# Editing a minibinder against precorrin methylase

The target was precorrin methylase from Rhodobacterales, possibly a single domain of it.

Target sequence: MECRKMQVIAGFGFRGSAGLDSLRDALHRTAQSHRLTALATPADKAEAACLRALANDLNLPVIAVTAENLNQPKTASHSPRVQQLRKTGSVAEAAALSAAGTGARLISTRQVSHDRTATCAVAEGGT

Starting binder: MKRPLTEEEREILRYLRRNRKEFIRISKGRTPEEAFDAFADLITINLGIDLAEYSNEFEKYLKEEFYKVIKKQ

Predicted starting complex, target first:
Amino acid sequence: MECRKMQVIAGFGFRGSAGLDSLRDALHRTAQSHRLTALATPADKAEAACLRALANDLNLPVIAVTAENLNQPKTASHSPRVQQLRKTGSVAEAAALSAAGTGARLISTRQVSHDRTATCAVAEGGT
Amino acid sequence: MKRPLTEEEREILRYLRRNRKEFIRISKGRTPEEAFDAFADLITINLGIDLAEYSNEFEKYLKEEFYKVIKKQ
Repeated sequence: MECRKMQVIAGFGFRGSAGLDSLRDALHRTAQSHRLTALATPADKAEAACLRALANDLNLPVIAVTAENLNQPKTASHSPRVQQLRKTGSVAEAAALSAAGTGARLISTRQVSHDRTATCAVAEGGT
Repeated sequence: MKRPLTEEEREILRYLRRNRKEFIRISKGRTPEEAFDAFADLITINLGIDLAEYSNEFEKYLKEEFYKVIKKQ
């Protein structure tokens, strides 16, 4: 019987001015950099040189998350608290949760690099 | 933009348009890029919105709209 390996995904959002050190800083602030199984980011950012450099340094794949998967709110959500989380949530958190799979949960909420150009969150797969 | 703006994206554009005079003022003595970075900080301060969380397409669109404002015709 094969057990499903737990996915631990670092999700990233960043401005066009972000560099490798920006991403490293945001990731280090999560305190989760040693457990990762993949990096994730919106598809339009997946080819950024800074993110590819980080992926190479960590020897991890990059998961490109489609805009549809980032921006489609679930209609089954009825709680104002869920709506507030979505409002205060981030593309870094959304990318991490989407890439980690069904039942994913955040194990680090959004962290922001010192230069404010990059964000990182970490999610763990549920199933 | 290739797609309709989200409500959050529209809020950022309204903020830009409502405060054109202030953004023209803060752009004096700065390069256009420096002025845009300052604008991004003000979005965070006044709207609680982090531009690092937005698509490259929206960031480019917003930058173009911002440059139109500070160039004033």

Nothing was measured in a lab: every structure and outcome here is a computed prediction.

## Step 1: E53Y

It would seem that E53Y left predicted affinity for the target lower. The binder's E53, in a loop, had hydrogen-bonded to target S90 and T119 and to the backbone of V91 and A92. With tyrosine there, the binder could not be placed reliably, perhaps because a bulky ring cannot reproduce a carboxylate's cluster of hydrogen bonds. The starting design remained the running best.

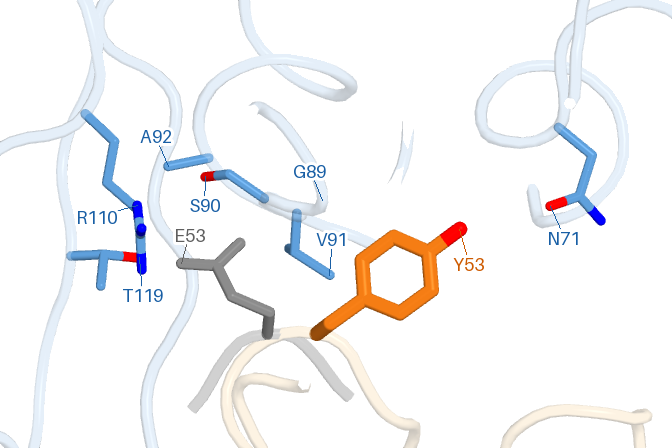
E53Y near target S90, V91, A92 and T119, with the old side chain in gray, the new one in orange and target residues in blue. Throughout, dashed lines are the polar contacts of just the one model drawn; the discussion ignores those that don't recur across predictions.

## Step 2: N56D

A note on N56D: predicted binding went down. N56, on the binder's third helix, had hydrogen-bonded to target D44 and K45. Aspartate keeps the shape but adds a negative charge, which the target's D44 may have repelled. No dependable bound structure emerged, and the edit was dropped.

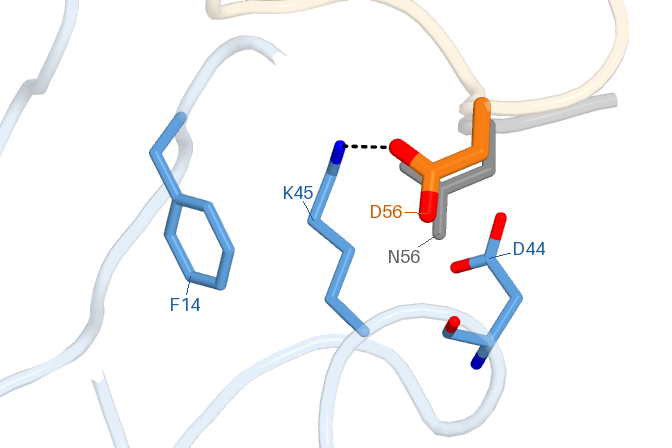
N56D beside target F14, D44 and K45.

## Step 3: R17Y

Next to the running best, the R17Y variant was predicted to bind the target better. Neither arginine nor tyrosine made consistent contact with the target from this spot on the binder's first helix, so the contacts did not explain the gain. R17Y was carried forward.

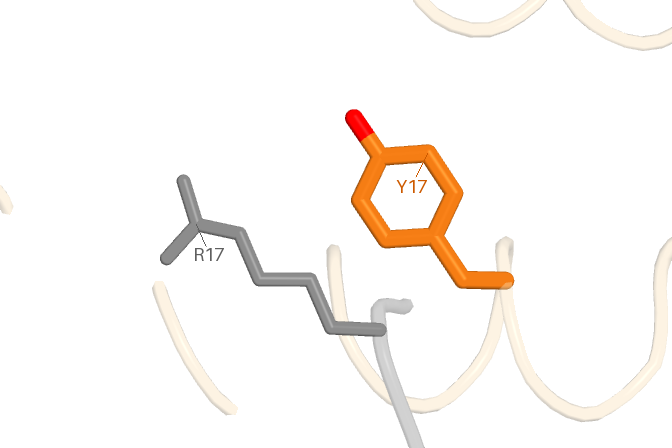
R17Y, with no target residue near enough to draw.

## Step 4: L51V

Regarding the target, the L51V variant was modelled as a far worse binder than the running best. The binder's loop residue L51 had rested against target R15. With the shorter, branched valine, the binding arrangement became uncertain, leaving no clear structural reason for so large a loss. Leucine stayed.

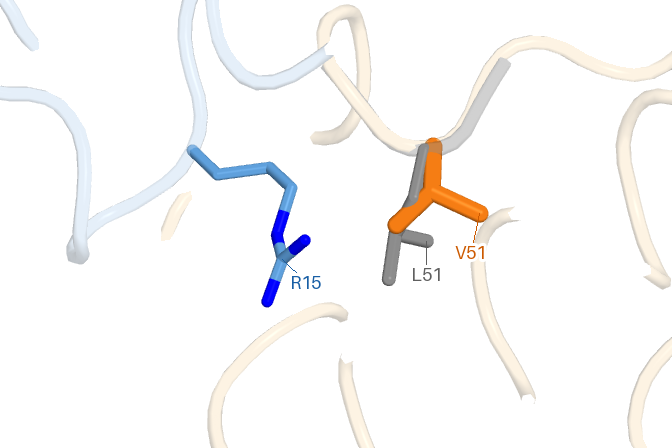
L51V next to target R15.

## Step 5: D50Q

Binding was computed for D50Q, which helped greatly. In the binder's loop, D50 had formed a salt bridge with target R110, whereas the longer, neutral glutamine lay against target V112. Elsewhere, binder E59 gained a salt bridge with target R15. These additions may have outweighed the lost charge pair, and the variant became the running best.

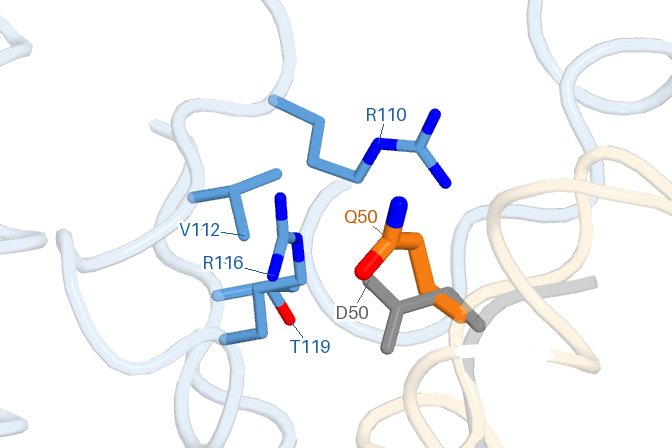
D50Q among target R110, V112, R116 and T119.

## Step 6: F36Y/E53D

By prediction, F36Y/E53D rendered the binder far less potent at binding than the running best. Position 36, on its second helix, only grazed target R15 with either ring. The shorter D53 formed a salt bridge with target R110 and kept the hydrogen bond to T119, but lost those to S90 and the V91 backbone. Binder E59 also lost its bond to the backbone of target G16. Reduced reach at position 53 was a plausible cause, though neither edit was tested alone. Both were discarded.

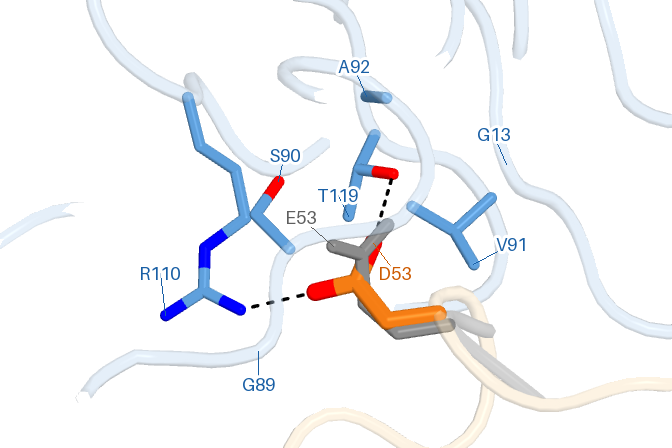
E53D with target S90, V91, R110 and T119.

## Step 7: D41Y/E59K

It would seem that D41Y/E59K left computed affinity much lower. On the binder's second and third helices, D41 and E59 had formed salt bridges with target R116 and R15, respectively. The edits removed both acids and put a positive charge where one had met an arginine. That probably spoiled the charge match, although the blame could not be divided between them. The variant had no trustworthy placement and was set aside.

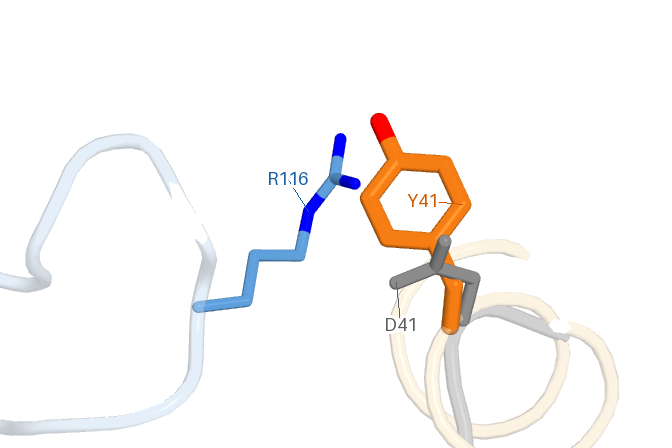
D41Y near target R116, with the variant laid onto the earlier design's pose.

## Step 8: E59A

A note on E59A: predicted binding fell steeply. Binder E59 had lain along target R15, paired with its charge and hydrogen-bonded to the G16 backbone. Alanine can supply neither polar interaction, and the complex became poorly defined. Since no positive charge had been added this time, the glutamate itself appeared to matter. It was retained.

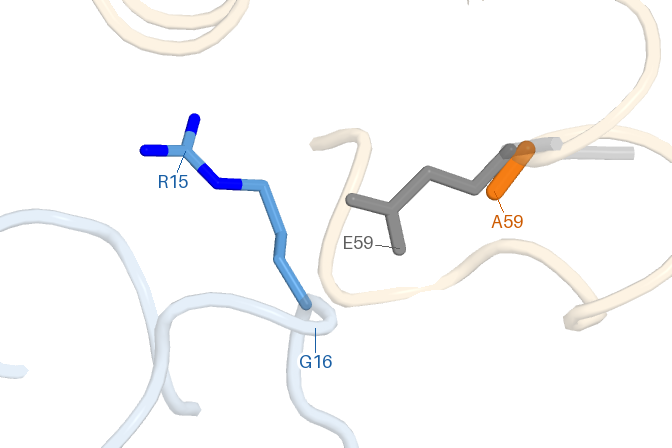
E59A beside target R15 and G16.

## Step 9: A52Y

Next to the running best, the A52Y variant was expected to bind far worse. In the binder's loop, A52 had made a backbone-to-backbone hydrogen bond with target F14 while nestling against F14 and A118. Such a close approach probably left no room for a tyrosine ring. The variant found no convincing fit, so alanine stayed.

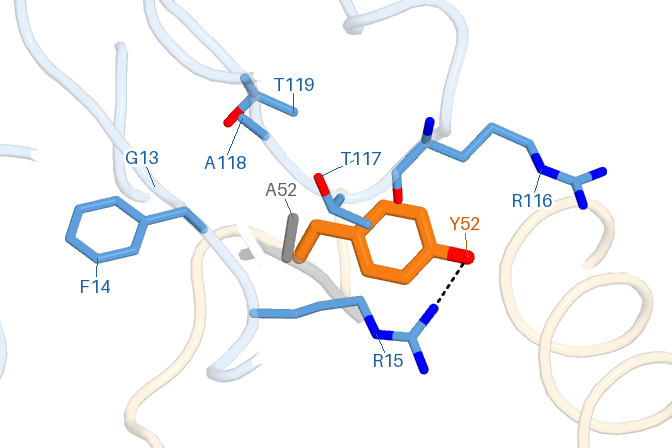
A52Y among target G13, F14, R15 and A118.

## Step 10: N56D

Regarding the target, the N56D variant, now built on a design carrying R17Y/D50Q, was a far worse predicted binder than the running best. The new aspartate formed a salt bridge with target K45, but sat close to the like charge of target D44 and lost asparagine's hydrogen bonds to that residue. Binder E53 also lost its packing against target V91. One favorable charge pair apparently could not cover those costs, and the edit was dropped again.

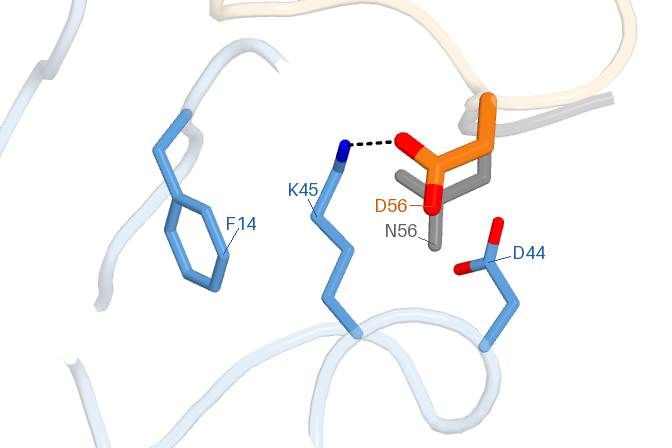
N56D with target F14, D44 and K45.

## Step 11: E53Q

Binding was computed for E53Q, which hurt badly. Binder E53 had been hydrogen-bonded to target S90, T119 and the V91 backbone, with R110 alongside. Glutamine has nearly the same reach, yet gave no reliable complex, suggesting that this site favored the charged carboxylate and its two accepting oxygens. The running best was unchanged.

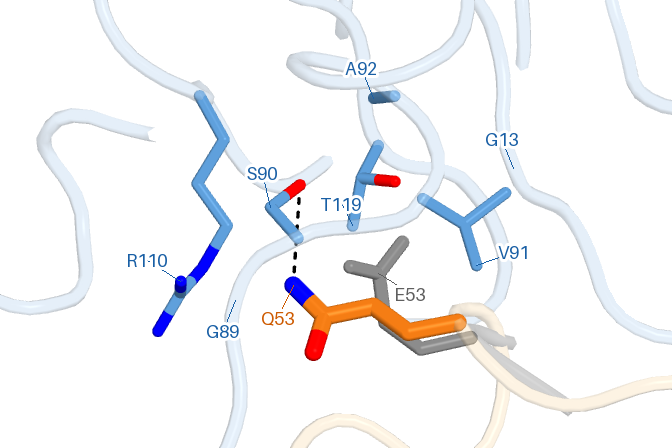
E53Q near target S90, V91, R110 and T119.

## Step 12: L51V

Tried on the current running best, L51V rendered the binder more potent in predicted binding. Valine leaned on target R15, as leucine had. Along the binder's second helix, D37 gained a hydrogen bond to target S17, while A40 and I45 came against target R15 and R116, respectively. Binder E59 lost its salt bridge with target R15.

The smaller side chain may have let that helix settle closer, but only in this background: the same edit had fared far worse in step 4, before D50Q was present. This time L51V was kept.

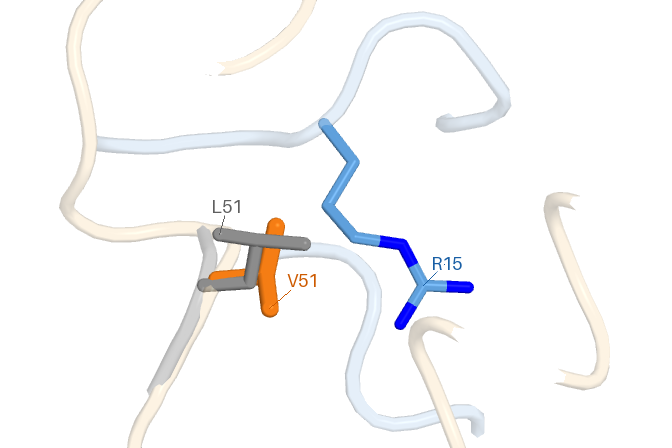
L51V alongside target R15.

## Step 13: A40V

It would seem that A40V left modelled affinity lower. Valine still touched target R15 from the binder's second helix, and binder E59 regained its salt bridge. However, binder D37 lost its hydrogen bond to target S17, and binder I45 came away from target R116. The extra bulk may have nudged the helix back out. Alanine was retained.

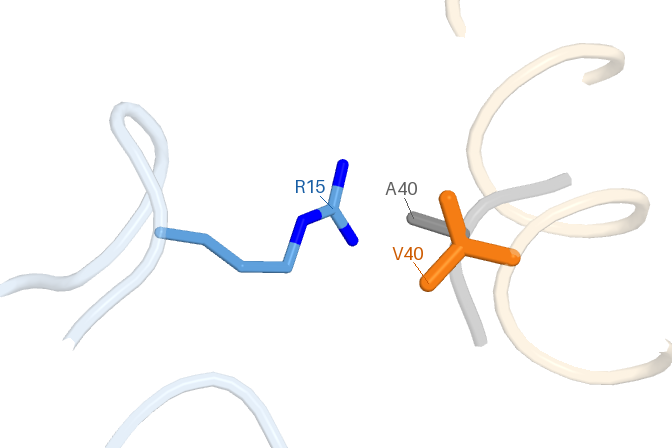
A40V next to target R15.

## Step 14: D37Y

A note on D37Y: computed binding dropped sharply. From the binder's second helix, D37 had held target R15 through a salt bridge and a backbone hydrogen bond, and had also bonded to target S17. A large, neutral tyrosine probably suited neither the space nor the charge. The variant's position on the target was uncertain, and it was discarded.

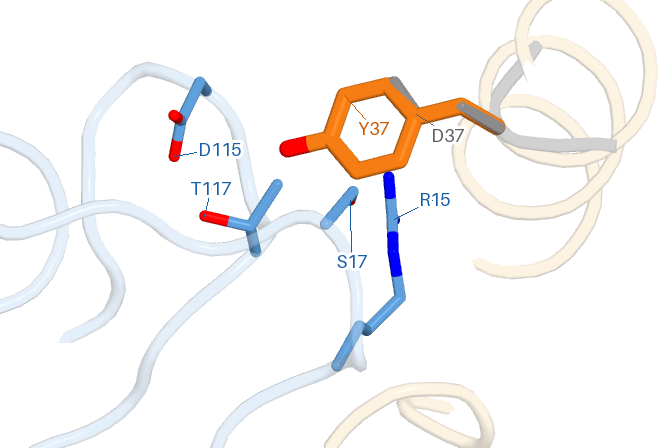
D37Y near target R15, S17, D115 and T117, with the variant laid onto the earlier design's pose.

## Step 15: Q50R

Next to the running best, the Q50R variant was predicted to bind much more weakly. Binder Q50 had rested on target V112, while the arginine variant gave no credible bound arrangement. Repulsion from nearby target R110 was a reasonable explanation. Glutamine stayed.

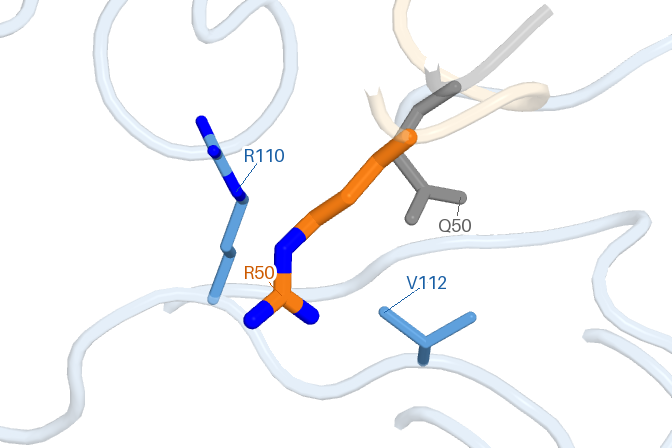
Q50R beside target R110 and V112.

## Step 16: T44D/V69K

Regarding the target, the T44D/V69K variant was modelled as a better binder than the running best. On the binder's second helix, the new D44 kept threonine's packing against target R116 and added a salt bridge to it. Binder D41 switched its own salt bridge from target R116 to R15. Position 69, on the binder's third helix, had no lasting target contact before or after. The extra acid offered the more visible explanation, but the two effects were not separated. Both edits were carried forward.

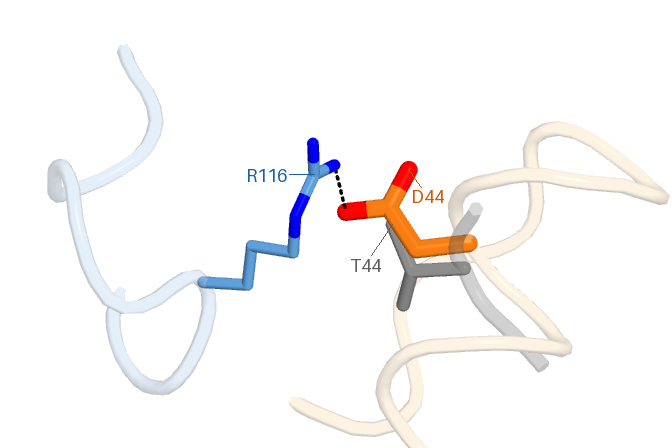
T44D next to target R116.

## Step 17: E53A

Binding was computed for E53A, which hurt severely. By now, binder E53 had a salt bridge with target R110 as well as hydrogen bonds to S90, T119 and the backbone of V91 and A92. A methyl group can replace none of these, which probably explained why no well-defined complex emerged. The edit was dropped.

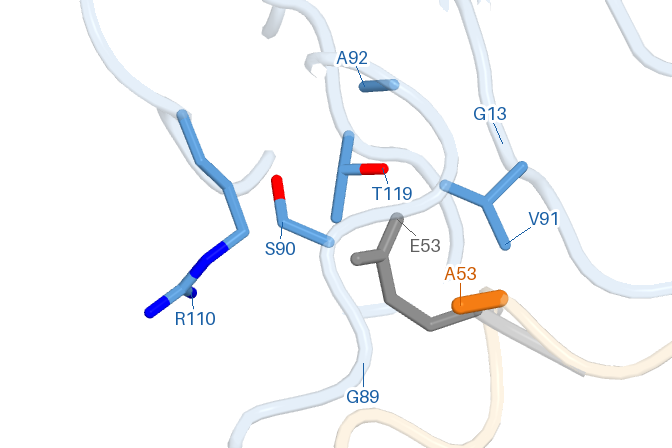
E53A among target S90, V91, A92, R110 and T119.

## Step 18: Q50H/Y54H

Relative to the running best, Q50H/Y54H was predicted to render the binder far less potent at binding. In the binder's loop, Q50 had hydrogen-bonded to target R110 and touched V112, while the backbone of Y54 had bonded to target K45. Histidine's rigid ring might not reproduce glutamine's contacts, or replacing tyrosine might have unsettled the loop. With paired edits and no reliable structure, the cause stayed open. Neither was kept.

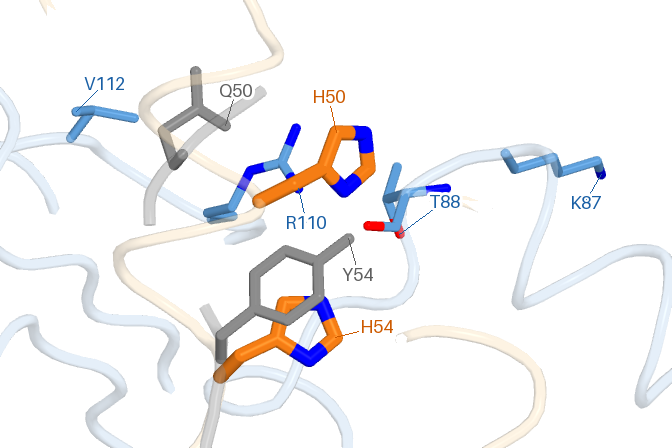
Q50H/Y54H near target K87, T88, R110 and V112.

## The resulting design

The overall best came from step 16. It carried R17Y/T44D/D50Q/L51V/V69K, had a confidently modelled interface and was predicted to bind far better than the start.

Final binder: MKRPLTEEEREILRYLYRNRKEFIRISKGRTPEEAFDAFADLIDINLGIQVAEYSNEFEKYLKEEFYKKIKKQ

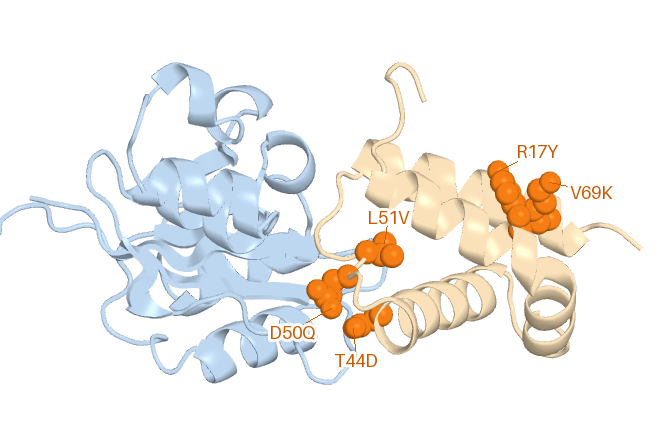
The whole final complex, with the target in pale blue, the binder in pale orange and side chains that differ from the start as orange spheres.

## What this target wants from a binder

The predictions favored a closely fitted loop built around binder E53, whose length and charge both seemed to suit the site formed by target S90, V91, A92, R110 and T119. Nearby, they favored a small alanine at binder position 52 against target F14, and glutamine at 50 beside target R110 and V112. Valine at binder position 51, against target R15, was preferred only once that glutamine was present.

On the helices, the favored design faced target R15 and R116 with acids at binder positions 37, 41, 44 and 59, supported by packing from A40 and I45. Acid was not welcome everywhere: next to the target's D44, neutral asparagine did better at binder position 56.

The predictions argued against replacing binder E53, stripping acids from around the target's arginines, adding bulk at binder positions 40 or 52, and setting like charges together, as with arginine at 50 or aspartate at 56.